Designing a minibinder against the phosphohistidine phosphatase SixA

The target was the phosphohistidine phosphatase SixA from Litorivicinus lipolyticus.

Target sequence: MIVLIRHGHAEPGGPDAQRALSDSGRAEVMATAGWLDGLNLDKPRWFSSPYLRAQQTARLLGGVPELVRQVTPDTASSDAEKALSARYAGDTIVCFHQPLLASLVFRWTGDAVAVPTGAGFCLSGDLLAPGWMTLQDTFAP

Starting binder sequence: QERRRRRRRRRFSRKDLEKFRQAQLAQFASERDGLDEEDLSRREAALLNEINYFEQFMDELEQEEEQ

Folding the sequences together gives this model.
């Protein structure tokens, strides 16, 4: 399974890639951690964008993420798919951004989803490709 | 069952794309506060490019099925 997670709310100001999680963002992620734990993933691999808020989200969820440059907010979904397809082996968790997250869910499953900060999306399937994945569960903190 | 078991090309109905388009534009509009103008411009462009990609994909699929 692959789990797509939007980072928690981040403090405004400064360079975008360096914006840190706010107090409310950390609380959002802690709620999402409870949901994620209930999925019973088997030794998941952790990825995040290089943006600080995405890395902080992964760490609060209990992972040490490998950085993926191709999951930034402005990455085209086809490029993100290529990068994630090269990494998808077994249960996988990716912490990253809108609008890309909603695009990947729509691309892979055909579902149109709302993606608030801290939200999580559990997808099943063997191939990260259009129409080959199924949306199994969602969480909004 | 139908929402989770649809196959490749048939998962991209026009209604699904319209729902995706409306939801994403509404969310972007509600969240634009708190970002500087350059960050907003990049995110809007990324969103519009994705919408245009999906609209072009649906146009091509419909032409193949009608022809």
């Amino acid at each position: 399974m692959i789990v797509l997670i939007r980072h928690g709310h981040a403090e405004p100001g400064g360079p975008d890639a360096q914006r840190a999680l706010s107090d409310s963002g950390r609380a959002e992620v802690m709620a999402t951690a409870g949901w994620l734990d209930g999925l019973n993933l088997d030794k998941p691999r952790w990825f995040s964008s290089p943006y600080l808020r995405a890395q902080q989200t992964a760490r609060l969820l209990g992972g040490v993420p490998e950085l993926v440059r191709q999951v930034t907010p402005d990455t085209a979904s086809s490029d993100a798919e290529k990068a994630l397809s090269a990494r998808y082996a077994g249960d996988t968790i990716v912490c990253f951004h809108q609008p890309l997250l909603a695009s990947l869910v729509f691309r892979w499953t055909g579902d149109a989803v709302a993606v608030p900060t801290g939200a999580g999306f559990c997808l099943s399937g063997d191939l990260l490709a259009p129409g080959w994945m199924t949306l199994q569960d969602t969480f909004a903190p | 069952q139908e929402r989770r078991r649809r196959r490749r090309r048939r998962r991209f109905s026009r209604k699904d794309l319209e729902k995706f388009r409306q939801a994403q534009l509404a969310q972007f509009a509600s969240e634009r506060d708190g970002l500087d103008e350059e960050d907003l411009s990049r995110r809007e462009a990324a969103l519009l490019n994705e919408i245009n990609y999906f609209e072009q994909f649906m146009d091509e699929l419909e032409q193949e099925e009608e022809q």

All structures and outcomes here were computed rather than measured, with each effect judged by comparing predicted interfaces.

Round 1. The first edit was R43G, in the binder's third helix. The arginine formed a salt bridge with target D16 and rested against P73, but also lay near the target's positively charged R6, R19 and R53. Predicted binding was reduced, and the starting sequence remained the working design. Glycine only grazed target P99. Relief from repulsion probably could not make up for the lost contacts, and glycine also tends to destabilize helices.

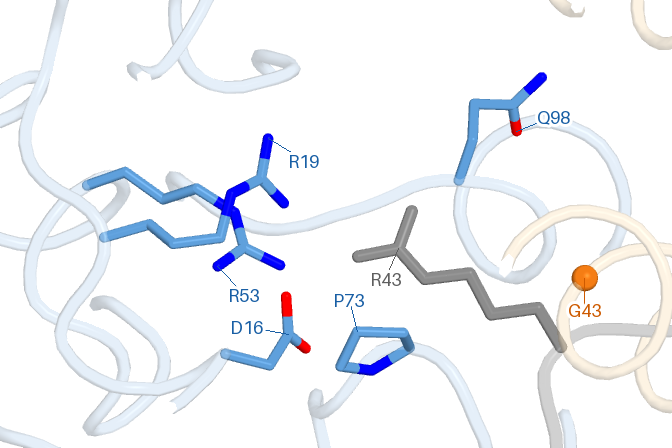
R43G near target D16, R19, R53, P73 and Q98, with the old side chain in gray, the new one in orange and target residues in blue. Here and below, any dashes link polar atoms that lie close in one sampled model; the text counts only contacts that most of the models share.

Round 2. Y53E replaced a third-helix tyrosine that hydrogen-bonded to target R107. Predicted binding was unchanged, and the tyrosine stayed. Glutamate might have paired with that arginine, but it found no lasting partner, and binder F12 lost contact with target F106. The original hydrogen bond apparently contributed little.

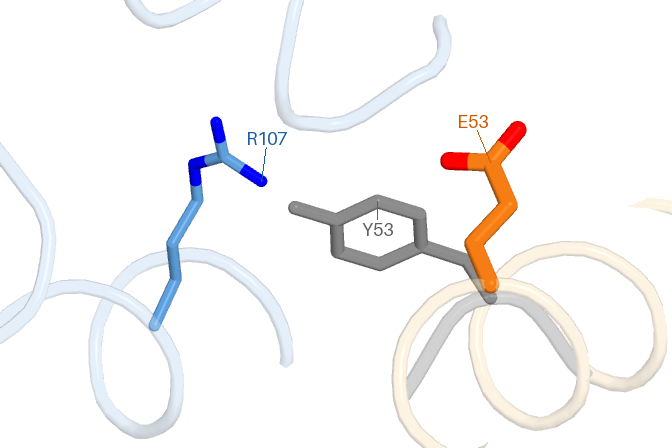
Y53E beside target R107.

Round 3. E50K reversed a charge in the third helix. The glutamate lay against target A76, S77 and S103 and hydrogen-bonded to both the backbone and side chain of S77. The variant ranked far worse and was discarded. No reliable bound arrangement was predicted, so its contacts could not be read. Lysine cannot accept hydrogen bonds as a carboxylate does, which may explain the loss.

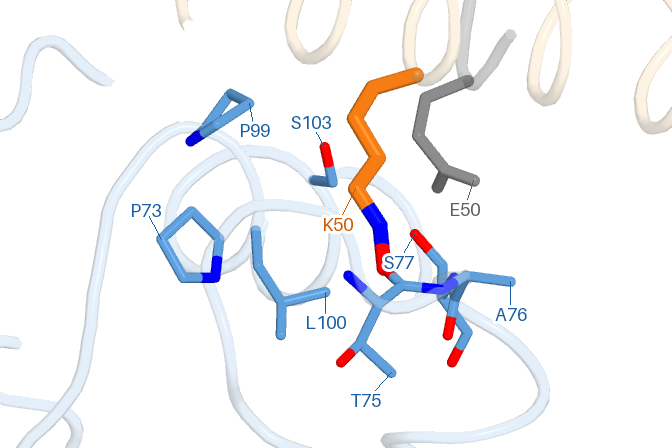
E50K among target P73, T75, A76, S77, P99, L100 and S103.

Round 4. R6D changed an arginine in the binder's first helix that had no persistent contact with the target. The predicted effect was neutral, so the edit was not kept. Aspartate found no partner either, suggesting that charge mattered little this far from the interface.

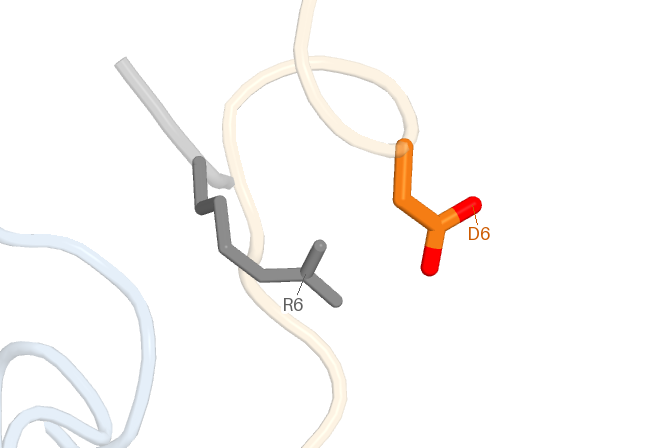
R6D, with the old binder superimposed on the new pose and no target residue near enough to draw.

Round 5. Y53A cut the tyrosine that bonded to target R107 down to a methyl group. The design ranked about the same, and the edit was set aside. Alanine made no stable contact, while binder F12 shifted from target F106 to G131. With two very different replacements tolerated, the tyrosine looked dispensable.

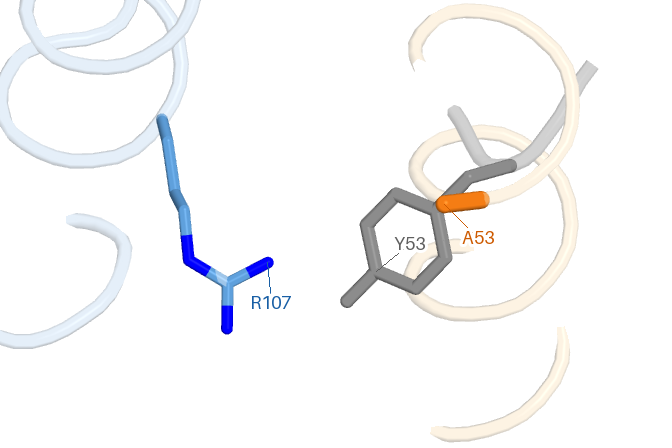
Y53A beside target R107.

Round 6. G34F put an aromatic ring in the loop between the binder's second and third helices, where glycine brushed target P12. Predicted binding held level, and glycine was retained. The ring did not settle on the target, although binder F12 gained contact with target G131. A large hydrophobic side chain probably offers little without a surface to cover.

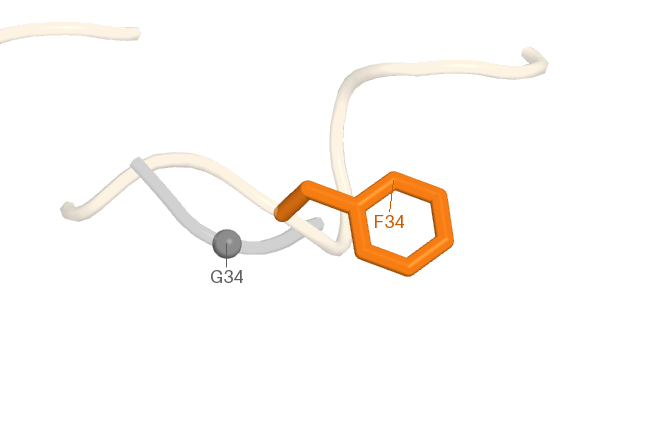
G34F, with no target residue close enough to be shown.

Round 7. R42Q exchanged a third-helix arginine, salt-bridged to target D74, for a neutral amide. The ranking hardly moved, and the working design stayed as it was. Glutamine made only glancing contact with D74. The bridge was evidently worth little, perhaps because water competes well for charged groups.

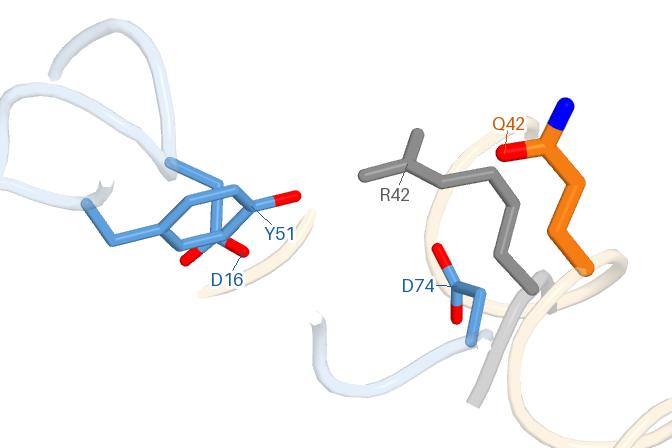
R42Q with target D16, Y51 and D74.

Round 8. D39E lengthened a third-helix acid that pressed against target D16 despite their shared charge. Predicted binding was unchanged, so aspartate remained. Glutamate no longer packed against D16 but still lay near it, and binder F12 lost contact with target F106. Keeping the charge presumably left the electrostatics much as before.

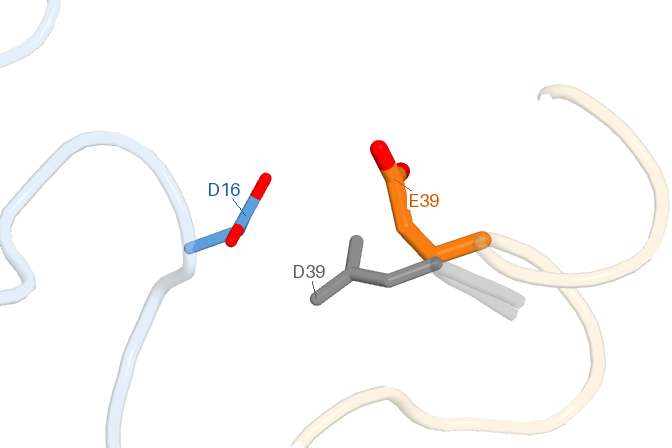
D39E next to target D16.

Round 9. L35Y altered the loop before the third helix, where leucine lightly touched target D16 and R19. Predicted binding improved, and this became the working design. Tyrosine only skimmed target R6 and R19, while binder R43 gained a hydrogen bond to the backbone of target Q98. The ring's own contacts hardly explained the gain; it may have helped position its neighbors.

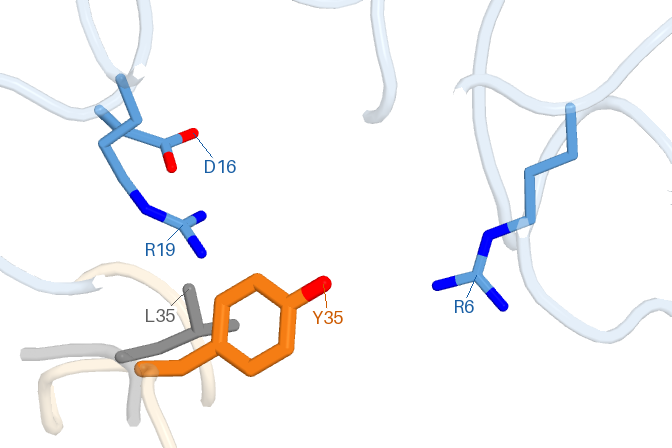
L35Y with target R6, D16 and R19.

Round 10. R7E reversed the charge of a first-helix arginine that grazed target W132. The variant ranked alongside the working design and was not adopted. Glutamate had no regular partner, and binder R10 lost its contacts with target T109, G110 and G131. That these could go without a clear cost suggested that they carried little of the interface.

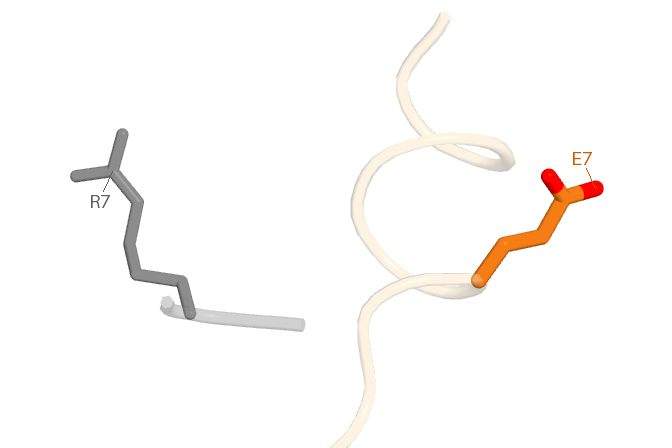
R7E, with the old binder overlaid on the new pose and no target residue within drawing range.

Round 11. F12V shrank a residue in the loop after the binder's first helix, where phenylalanine lay against target F106. The predicted effect was negligible, and phenylalanine stayed. Valine still reached F106, so a smaller hydrophobic side chain seemed sufficient here.

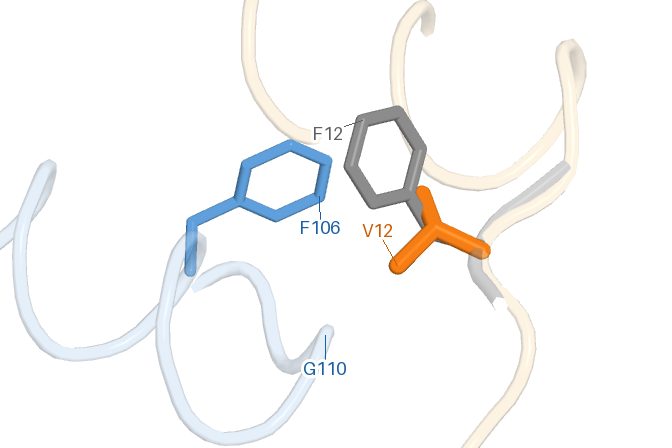
F12V with target F106 and G110.

Round 12. R43M replaced the arginine that now bridged to target D16, touched P73 and bonded to the backbone of Q98, while still lying close to target R53. The variant was expected to be a stronger binder, and the edit was carried forward with L35Y. Methionine gave up the polar contacts and nestled against target P73 and P99. It probably removed the repulsion while supplying the hydrophobic bulk that glycine had lacked in round 1.

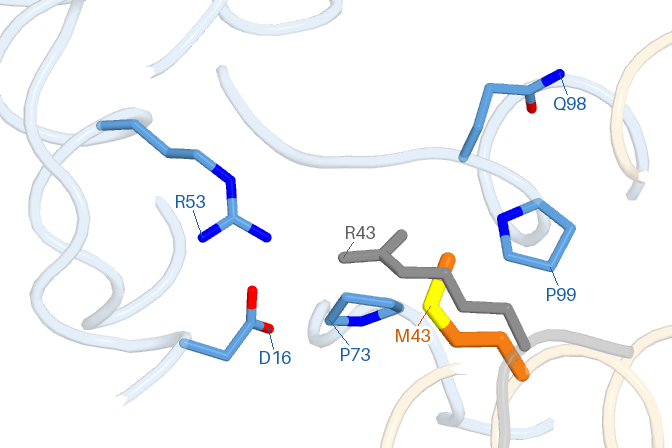
R43M among target D16, R53, P73, Q98 and P99.

Round 13. F54V shortened a third-helix residue whose ring lay across target S103, F106 and R107. The predicted effect was negative, and the edit was dropped. Valine reached only F106. Other contacts rearranged: binder L17 and Q24 lost packing against target F106 and A102, respectively, while binder R42 gained a salt bridge to target D16. Unlike position 12, this site appeared to need a broad side chain, and valine's low helix propensity may have added to the cost.

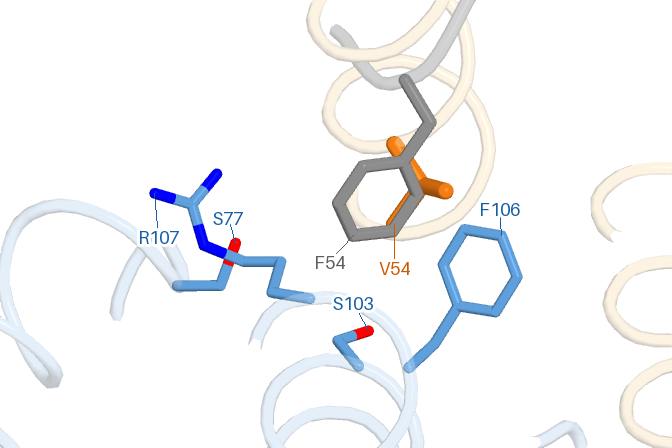
F54V facing target S77, S103, F106 and R107.

Round 14. D39H removed the negative charge from the aspartate that sat against target D16. The design ranked worse, so aspartate was kept. Histidine still touched D16 without the like-charge pairing, and the contacts did not explain the decline. Since glutamate had been tolerated, an acid may serve another purpose here, such as stabilizing the start of the helix.

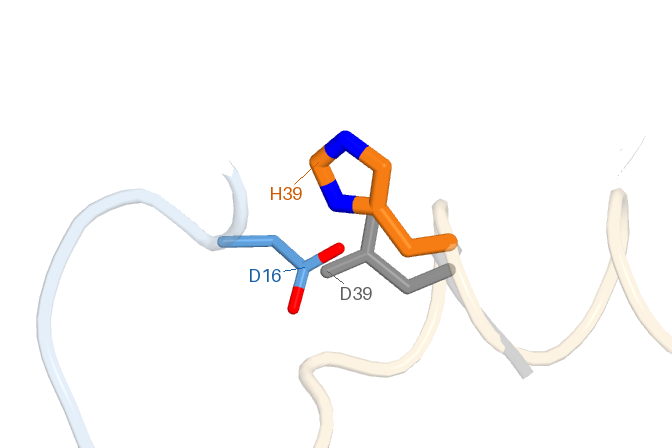
D39H next to target D16.

Round 15. Y35E put an acid in place of the loop tyrosine, which in the working design now rested on target D16. Predicted binding was greatly reduced, and tyrosine stayed. Glutamate lay against target P12 instead. Despite some gains elsewhere, binder M43, A46 and F54 lost their respective contacts with target P73, D74 and S103. An acid may have been unwelcome near D16, and the wider losses fitted the idea that tyrosine helped seat the third helix.

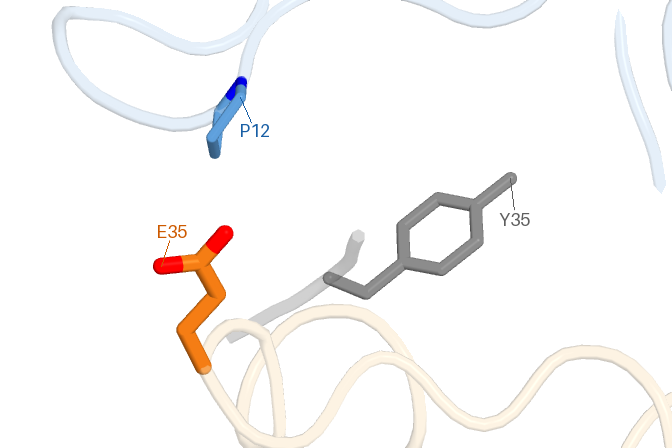
Y35E near target P12, with the old binder superimposed on the new pose.

Round 16. E50D shortened by one carbon the glutamate that hydrogen-bonded to target S77 and touched A76 and S103. The predicted effect was positive, and the edit joined the working design. Aspartate kept both bonds to S77 and added one to S103. In the first helix, binder R11 gained contacts with target G131, M133 and T134 as binder R9 and R10 lost others. The shorter side chain probably placed its carboxylate better between the two serines.

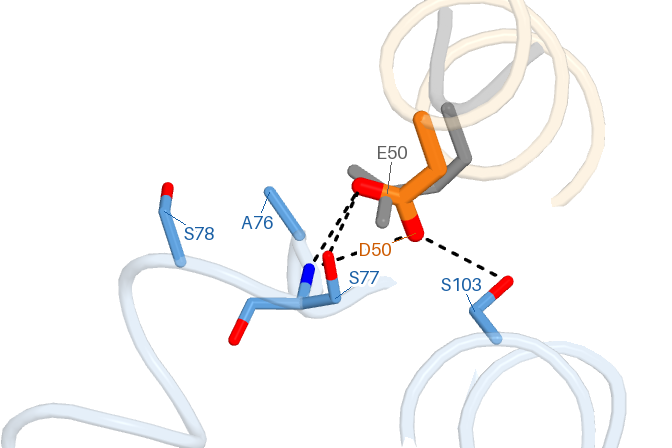
E50D with target A76, S77, S78 and S103.

Round 17. D50S swapped that aspartate, bonded to target S77 and S103, for a small neutral residue. The variant was expected to be a much weaker binder and was rejected. Serine kept a hydrogen bond to S77 but lost the bonds to its backbone and to S103. The first helix traded contacts again, with binder R9 taking over from R11. Together with the lysine result, this suggested that the site needed a carboxylate, able to accept several hydrogen bonds at once.

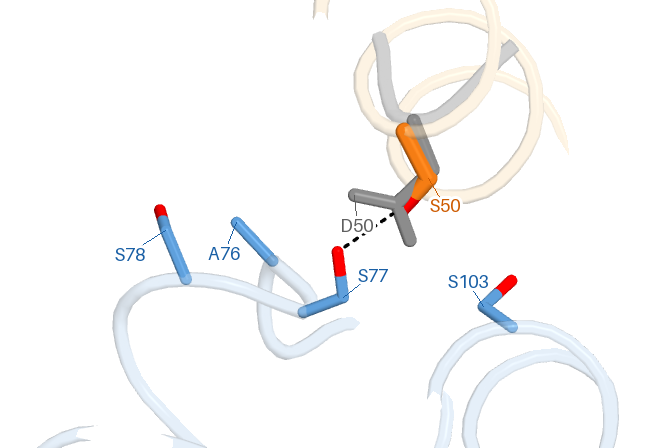
D50S with target A76, S77, S78 and S103.

Round 18. A23L enlarged a second-helix alanine that had no consistent contact with the target. Predicted binding was essentially unchanged, and alanine was retained. Leucine reached target A112 and V113, and binder F12 picked up target R107. Extra contact did not bring a better ranking, perhaps because this patch was too shallow to bury much of the leucine.

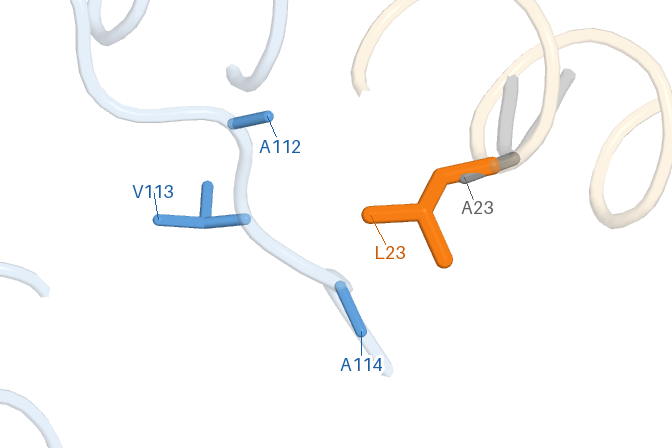
A23L near target A112, V113 and A114.

The best design overall was the one from round 16, carrying L35Y, R43M and E50D. It ranked far better than the starting design, and its interface was predicted with confidence.

Final binder sequence: QERRRRRRRRRFSRKDLEKFRQAQLAQFASERDGYDEEDLSRMEAALLNDINYFEQFMDELEQEEEQ

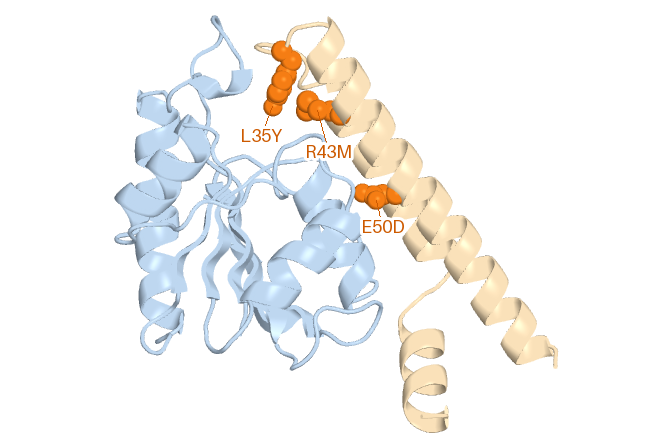
The whole final complex, with the target in pale blue, the binder in pale orange and the side chains that differ from the start as orange spheres.

Against this target, the predictions favored a binder anchored through its third helix. Position 50 called for a carboxylate facing target S77 and S103, preferably aspartate. Position 43 did best with methionine, an uncharged side chain long enough to reach target P73 and P99. Position 54 favored phenylalanine's broad ring across target S103, F106 and R107, and loop position 35 favored tyrosine near target D16. In the second helix, binder L17 and F20 covered target F106, and binder Q24 and Q27 hydrogen-bonded to target Q98 and the backbones of V113 and V115. Binder E31 paired with target R6. These five were never edited, so their importance remained untested.

The predictions argued most strongly against lysine or serine at binder position 50 and glutamate at 35, and also against glycine at 43, valine at 54 and histidine at 39, where either acid served. They were indifferent to the edits tried at binder positions 6, 7, 12, 23, 34, 42 and 53. Overall, they favored a close fit of shape and chemistry at a few sites over simply adding contacts or preserving every salt bridge.